Target, a MafI family immunity protein from Bifidobacterium: MTLEELTTLAKRCLEVVKNVDEDIEDYVSDDLTAGEPEYAIASMLDVAYSHPELYARFPDEVYELAKDSDYPVIHRYLDLLEKNRAR

Starting nanobody: EVQLVESGGGLVQPGGSLRLSCAASGFFSNIRTMGWFRQAPGQEREFVALINLRTSSKDYSDSAKGRFTISRDNAKNTVYLQMNSLKPEDTGVYFCAASETSYLNRNVEIFPYWGQGTQVTVSS

Backbone model:
């Protein structure tokens, strides 16, 4: 995925987590401003660790990134995504 | 690829102070979050303090709040834990932890990088 596509995906993920943590929006904004949307997505998957029902609400593209070895920081959450997502 | 080295542990009397240091080396430009967890004998590793290296946002456990201060060196990926008013209950191995994620997650299992630990002993 391009940097622009990943940035758009990160913004979509923010809708999943923004109401459950007061600080995540600031952390995501910092990562996006730095041109690092992969780490922004990973940070939102991190928030969901304490709110595992949220994993099912992440866009399907996040699951595809988690399977992709080119995105190791997101790949770290593959088991959590699979375990907590309804099929 | 990321290596964490703790220092500054030791033996101290109750009411004393210690300053722990943790230096991150390797590809430290990817590290967003660093902090401290501790483990007393026979206990699970528990959260002490975390800092976001980009924003300087901080979080403390209830037992650390008011007594411990986490800080960082702006020039490098090094964090410090200033521990004041130490109590025997603070005795344990203090581990540095780090992550590429920005969220200050208190959960041990989310952290991929750990140091070997430094012993802190507070005895009367």
């Amino acid at each position: 995925m391009t940097l622009e596509e990943l940035t758009t995906l990160a913004k979509r993920c923010l809708e999943v987590v923004k109401n459950v943590d007061e600080d995540i929006e600031d952390y995501v904004s910092d990562d996006l401003t730095a041109g690092e949307p992969e780490y922004a997505i990973a940070s939102m998957l991190d928030v969901a660790y304490s709110h595992p029902e949220l994993y099912a609400r992440f866009p399907d593209e996040v699951y595809e990134l988690a399977k992709d070895s080119d995105y190791p920081v997101i790949h770290r959450y593959l088991d959590l995504l699979e375990k907590n997502r309804a099929r | 690829e990321v290596q964490l080295v703790e220092s500054g542990g030791g033996l101290v009397q109750p009411g004393g102070s210690l300053r722990l240091s943790c230096a991150a080396s390797g590809f430290f430009s990817n590290i967003r979050t660093m902090g401290w967890f501790r483990q007393a004998p026979g206990q699970e590793r528990e959260f002490v303090a975390l800092i976001n290296l980009r924003t300087s946002s901080k979080d403390y456990s209830d037992s650390a709040k008011g007594r411990f201060t986490i800080s960082r060196d702006n020039a490098k990926n090094t964090v410090y834990l200033q521990m004041n008013s130490l109590k025997p209950e603070d005795t344990g191995v203090y581990f540095c932890a780090a992550s590429e994620t920005s969220y200050l997650n208190r959960n041990v299992e989310i952290f991929p990088y750990w140091g070997q630990g430094t012993q802190v002993t507070v005895s009367s």

The site is mostly helical and rich in acidic residues, interspersed with target Tyr27, Tyr39, Tyr49 and Arg76. All three nanobody binding loops (CDR1, CDR2 and CDR3) touch it. Numbering is sequential along each chain, and residues belong to the binder unless marked as the target's. All structures and binding effects here are computed, not measured.

## Ser102Ile and Pro112Asp

In CDR3, Ser102 touches target Tyr27 and hydrogen-bonds to target Asp31 and Ser43, while Pro112 rests against target Arg76. This variant is likely a large setback. No reliable pose emerges, so contacts cannot explain the loss.

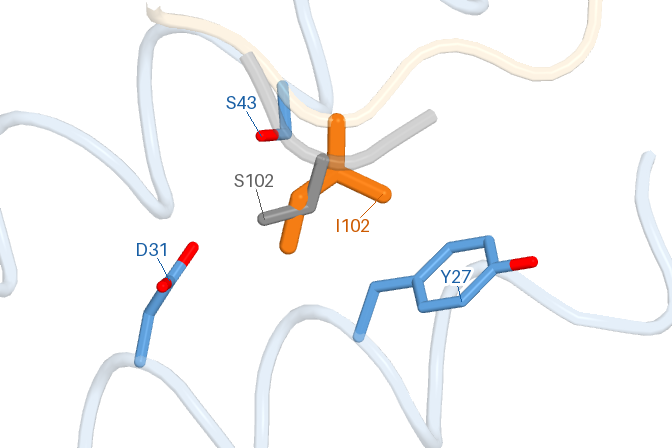
Ser102Ile overlaid on the earlier pose near target Tyr27, Asp31 and Ser43 (old side chain gray, new orange, target blue). Here and below, any dashes link polar atoms that lie close in one sampled model; the text counts only contacts that most of the models share.

## Asn30Ser and Thr55Arg

Asn30 in CDR1 hydrogen-bonds to target Tyr39, and Thr55 in CDR2 touches target Tyr27. The model indicates improved binding, making this variant the current lead. Ser30 keeps the contact without the bond. Arg55 additionally reaches target Asp26 and forms a salt bridge with target Asp30, suggesting that a long, positive side chain suits this acidic helix.

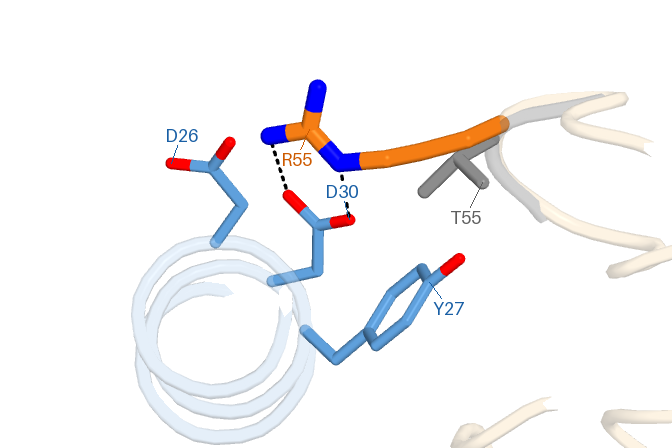
Thr55Arg beside target Asp26, Tyr27 and Asp30.

## Ser30Asn and Asn107His

Ser30 touches target Tyr39; Asn107 in CDR3 touches target Tyr49 and hydrogen-bonds to target Ser50. Predicted binding holds steady, and the current lead stays. Both replacements reproduce those contacts, which probably explains the tie.

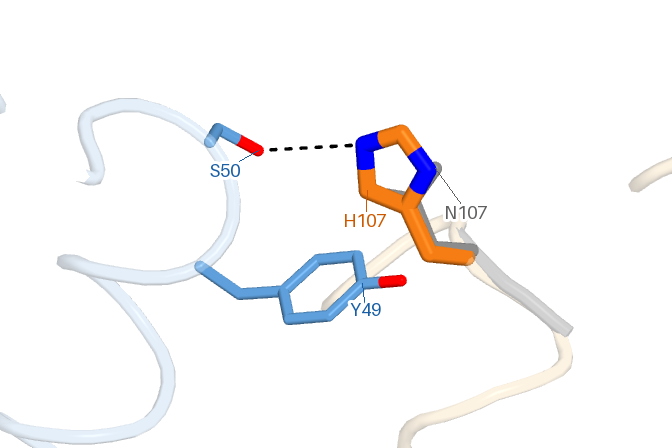
Asn107His beside target Tyr49 and Ser50.

## Arg55Tyr and Asn107Leu

Arg55 pairs with target Asp30, and Asn107 bonds to target Ser50. According to the prediction, this variant binds far worse than the current lead. Tyr55 and Leu107 still touch the target, but both polar interactions disappear. The lost positive charge is a plausible cause, though neither swap is isolated.

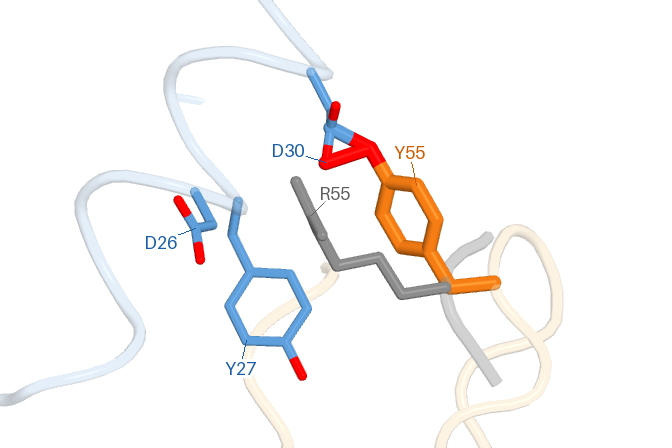
Arg55Tyr beside target Asp26, Tyr27 and Asp30.

## Ser30Ala and Asn105Asp

Ser30 touches target Tyr39, while Asn105 in CDR3 hydrogen-bonds to the backbone and side chain of target Asp46. The variant is a much weaker predicted binder, with no dependable pose. Aspartate probably puts a repelling charge where the amide donated hydrogen bonds.

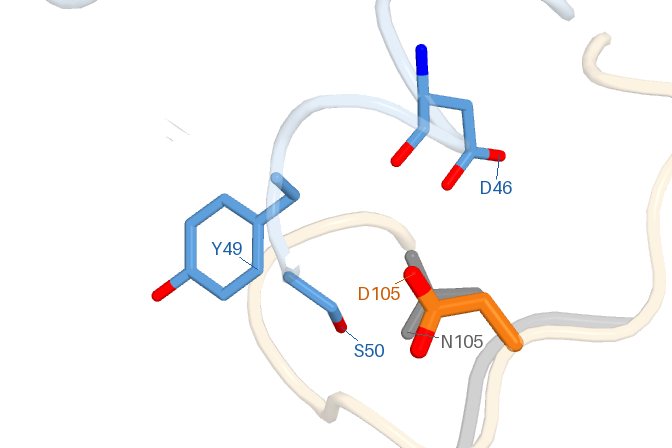
Asn105Asp overlaid on the earlier pose near target Asp46, Tyr49 and Ser50.

## Ser30Trp and Tyr103Asn

Ser30 touches target Tyr39; Tyr103 in CDR3 hydrogen-bonds to target Asp21 and lies against target Asp46 and Val47. The pair is likely a wash and is not kept. Trp30 retains its contact, while Asn103 loses target Asp21. A new salt bridge from Arg55 to target Asp26 may compensate.

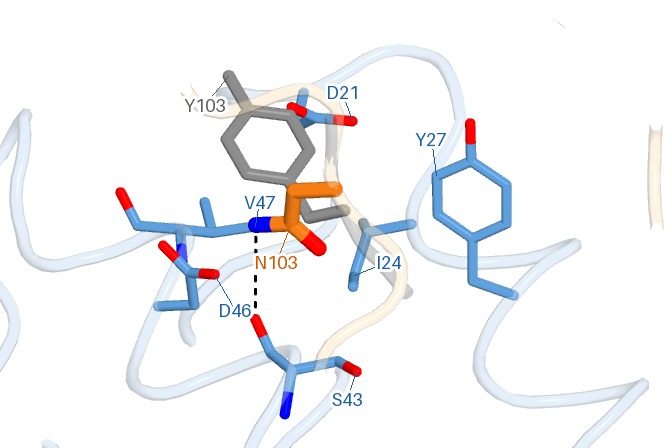
Tyr103Asn beside target Asp21, Asp46 and Val47.

## Thr101Asn and Tyr103His

Thr101 in CDR3 sits against target Ala42 and Ser43 and hydrogen-bonds to target Asp46, which Tyr103 also touches. Modelling gives impaired binding. Asn101 bonds instead to target Ser43 and Tyr77, and His103 to target Asp21 and Asp46. However, Asn105, Asn107 and Ile110 each lose an interaction, so the new bonds may come at the expense of the loop's fit.

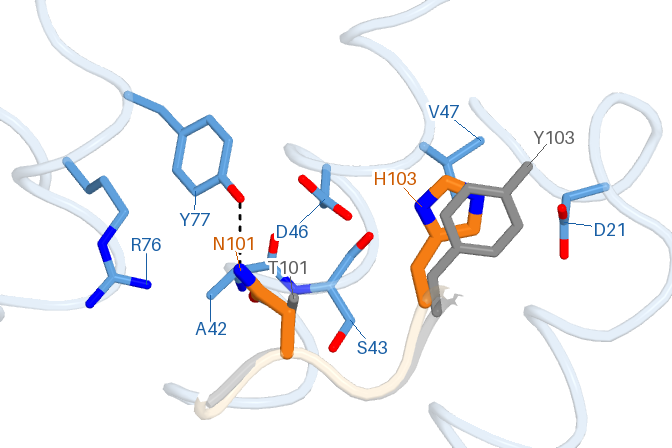
Thr101Asn and Tyr103His beside target Asp21, Ser43, Asp46 and Tyr77.

## Arg54Lys and Ile110Met

Arg54 in CDR2 contacts target Asp30 and forms salt bridges with target Asp31 and Glu36. Ile110 in CDR3 touches target Asp46 and Tyr49. Computed binding improves, and this variant becomes the current lead. Lys54 keeps only target Asp31, and Met110 only target Tyr49. Arg55 gains a bridge to target Asp26, which may help, but the contacts do not fully explain the gain.

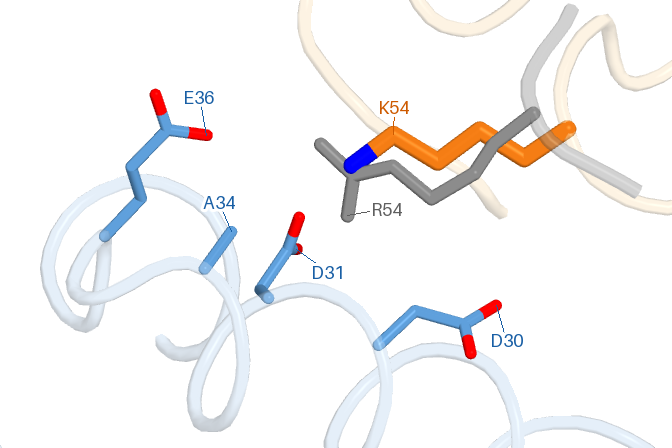
Arg54Lys beside target Asp30, Asp31 and Glu36.

## Glu100Gln and Asn107His

Glu100 in CDR3 touches target Tyr39 and Val73 and pairs with target Arg76; Asn107 touches target Tyr49. The variant is predicted to bind about as well as the current lead, which stays. Gln100 keeps the packing without the salt bridge, a loss perhaps offset by His107 bonding to target Ser50.

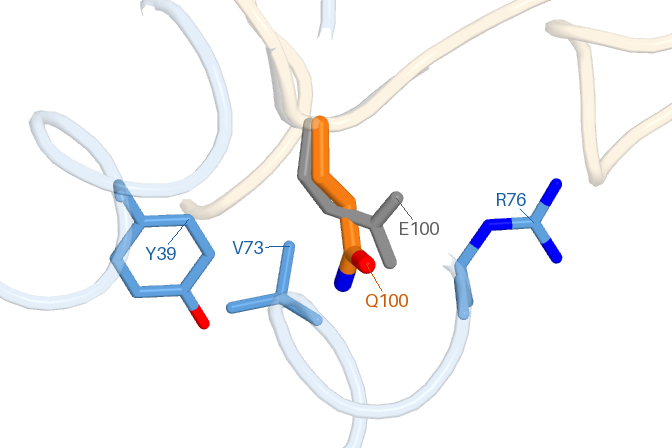
Glu100Gln beside target Tyr39, Val73 and Arg76.

## Arg55Ser and Tyr103Phe

Arg55 bridges to target Asp26 and Asp30, while Tyr103 lies against target Asp21, Asp46 and Val47. This variant is a weaker binder in the model. Phe103 preserves the ring's contacts, but Ser55 only grazes target Tyr27, making the lost salt bridges the likelier cause.

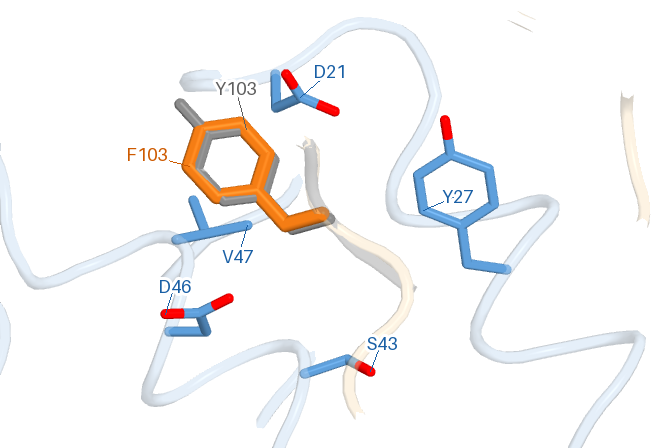
Tyr103Phe beside target Asp21, Asp46 and Val47.

## Ser29Phe and Ser56Gly

Neither Ser29 in CDR1 nor Ser56 in CDR2 touches the target consistently. The swaps are likely neutral and are not kept. Their replacements also make no steady contact, which may explain the tolerance.

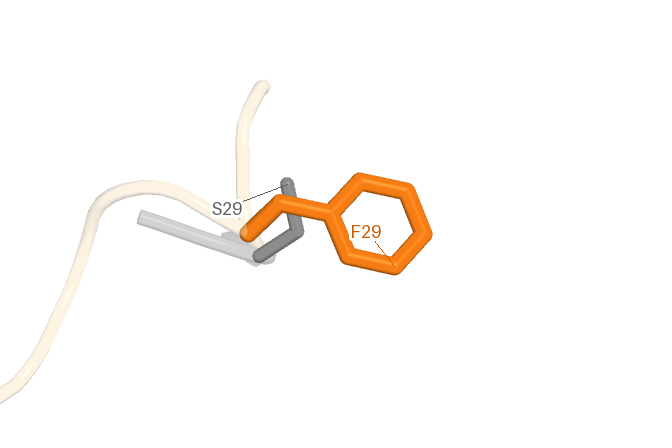
Ser29Phe, with no target residue close enough to draw.

## Ser99Asp and Pro112Asn

In CDR3, Ser99 brushes target Arg76 and Pro112 rests against it. The model indicates severely impaired binding. Asp99 gains a salt bridge to that arginine, but Glu100 loses its own, and Asn112 hardly reaches it. The new pairing may merely displace the old one, while removing proline may loosen the loop.

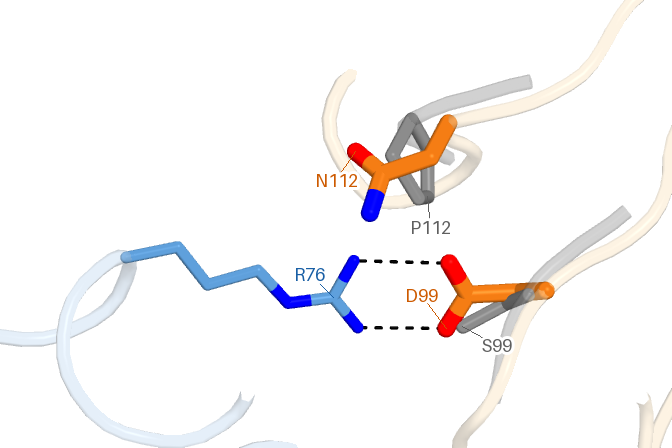
Ser99Asp and Pro112Asn beside target Arg76.

## Thr101Val and Asn105Asp

Thr101 and Asn105 both hydrogen-bond to target Asp46. Predicted binding deteriorates sharply, and no credible pose is found. Valine lacks threonine's hydroxyl, and aspartate would face a like charge. Both variants carrying Asn105Asp lose their pose, which casts suspicion on that swap.

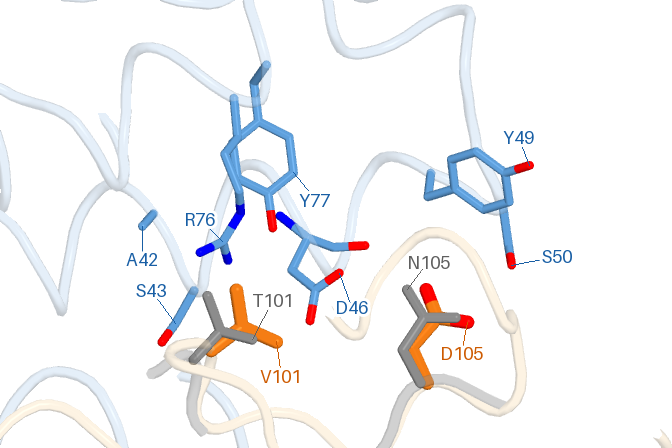
Thr101Val and Asn105Asp overlaid on the earlier pose near target Ala42, Ser43 and Asp46.

## Arg32Asn and Asn107Asp

Arg32 in CDR1 bridges to target Asp31 and Glu36 and touches target Tyr39; Asn107 touches target Tyr49. According to the prediction, this variant binds worse than the current lead. Asp107 keeps its contact, but Asn32 scarcely reaches arginine's partners. Losing positive charge while adding negative charge probably suits this acidic surface poorly.

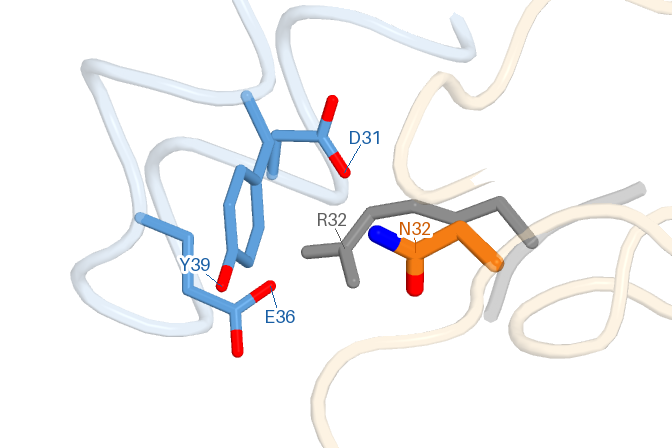
Arg32Asn beside target Asp31, Glu36 and Tyr39.

## Ser57Arg and Tyr103Phe

Ser57 in CDR2 hydrogen-bonds to target Tyr27, and Tyr103 lies against target Asp21, Asp46 and Val47. This variant is a stronger predicted binder and becomes the current lead. Arg57 lies along target Tyr27 and forms salt bridges with target Asp23 and Asp26. Since Phe103 simply retains the ring's contacts, arginine is the likelier source of the gain.

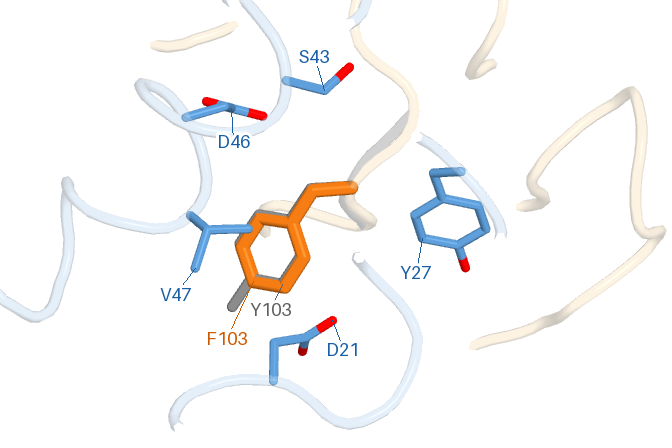
Tyr103Phe beside target Asp21, Asp46 and Val47.

## Asn52Gly and Glu100Gln

Asn52 in CDR2 touches target Tyr27, and Glu100 pairs with target Arg76. The combination is likely a setback. Gly52 loses contact, Gln100 only skims the surface, and Arg55 loses its bridge to target Asp30. Glu100Gln was tolerated in another combination, so glycine may be unsettling CDR2.

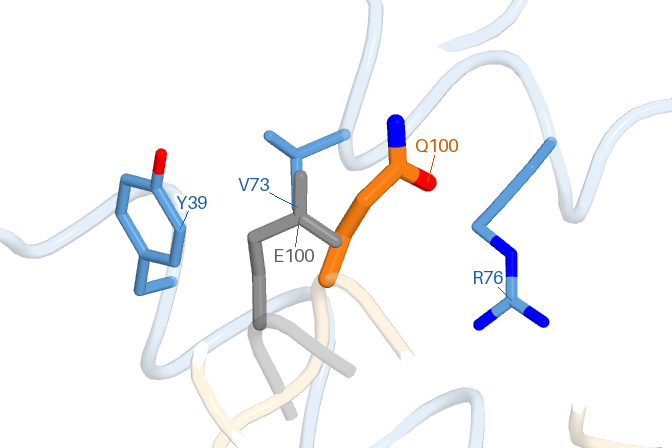
Glu100Gln beside target Tyr39, Val73 and Arg76.

## Phe103Tyr and Pro112Asp

Phe103 touches target Asp21, Asp46 and Val47, and Pro112 touches target Arg76. Modelling gives greatly impaired binding. Tyr103 bonds to target Asp21 and Asp112 bridges to target Arg76, yet Ser30, Arg32 and Asn52 lose interactions. Every variant replacing Pro112 fares far worse, suggesting that its rigid ring matters, although it is never swapped alone.

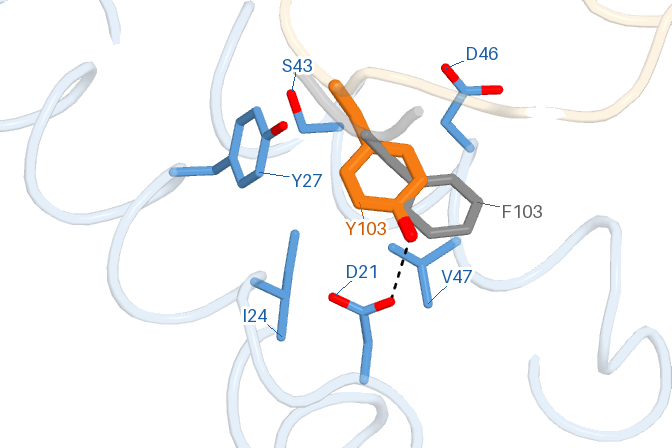
Phe103Tyr beside target Asp21, Tyr27 and Asp46.

## Lys54Arg and Phe103Tyr

Lys54 pairs with target Asp31, and Phe103 touches target Asp21, Asp46 and Val47. Computed binding deteriorates versus the current lead. Arg54 pairs with target Glu36 instead, and Tyr103 adds hydrogen bonds. Losses elsewhere, including the bridge from Arg32 to target Asp31, may outweigh these additions.

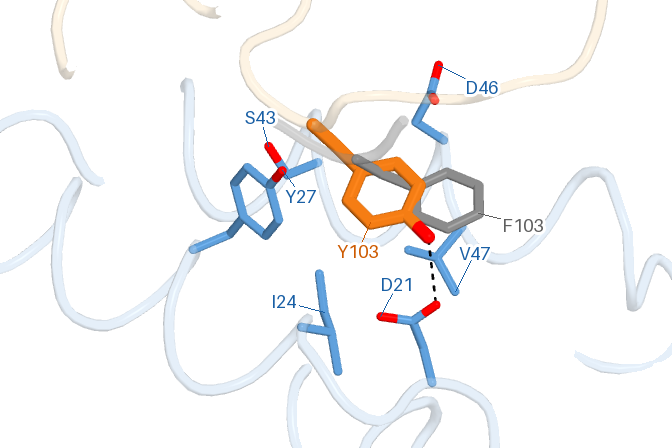
Phe103Tyr beside target Asp21, Tyr27 and Ser43.

## Arg55His and Glu109Phe

Arg55 touches target Asp26 and Tyr27 and bridges to target Asp30; Glu109 in CDR3 hydrogen-bonds to target Tyr49. The variant is predicted to bind worse than the current lead. The shorter, largely neutral His55 touches target Asp30 without a salt bridge, and Phe109 only grazes target Tyr49. Either loss could contribute.

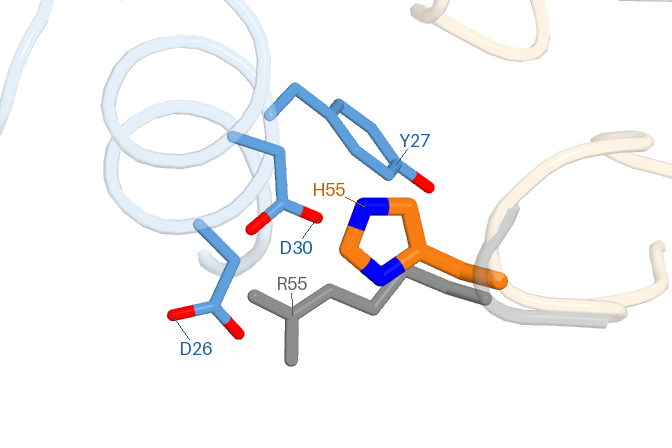
Arg55His beside target Asp26, Tyr27 and Asp30.

## The best design

The best design carries Asn30Ser, Arg54Lys, Thr55Arg, Ser57Arg, Tyr103Phe and Ile110Met. It is predicted to bind far better than the start, with a confidently modelled interface.

Final sequence: EVQLVESGGGLVQPGGSLRLSCAASGFFSSIRTMGWFRQAPGQEREFVALINLKRSRKDYSDSAKGRFTISRDNAKNTVYLQMNSLKPEDTGVYFCAASETSFLNRNVEMFPYWGQGTQVTVSS

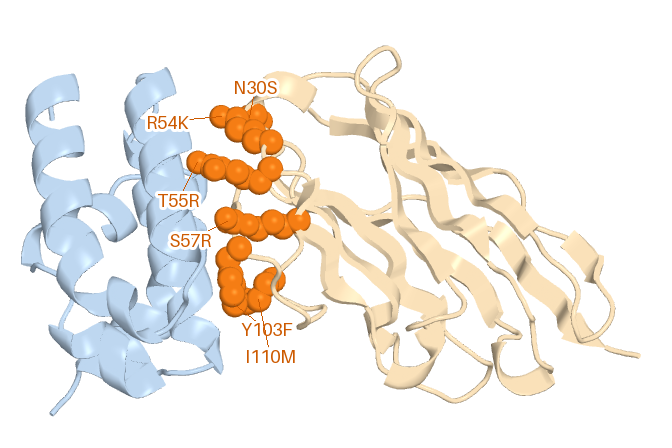
The final complex, with the target pale blue, the binder pale orange and side chains that differ from the start as orange spheres.

The predictions favor long, positive side chains facing the target's acidic stretch from Asp23 to Glu36: arginine at binder positions 32, 55 and 57, and lysine at 54. In CDR3, they favor the neutral hydrogen-bond donors Thr101 and Asn105 at target Asp46, Phe103 against target Val47, Glu109 and Met110 at target Tyr49, and Glu100 and Pro112 at target Arg76. Binder positions 29, 30 and 56 appear more permissive.

Because the swaps come in pairs, these individual preferences remain inferences. The predictions disfavor negative charge at binder position 105, replacement of Pro112, and removal of Arg32 or Arg55. They also give little reward for a new hydrogen bond or salt bridge that disrupts established contacts elsewhere in the loops.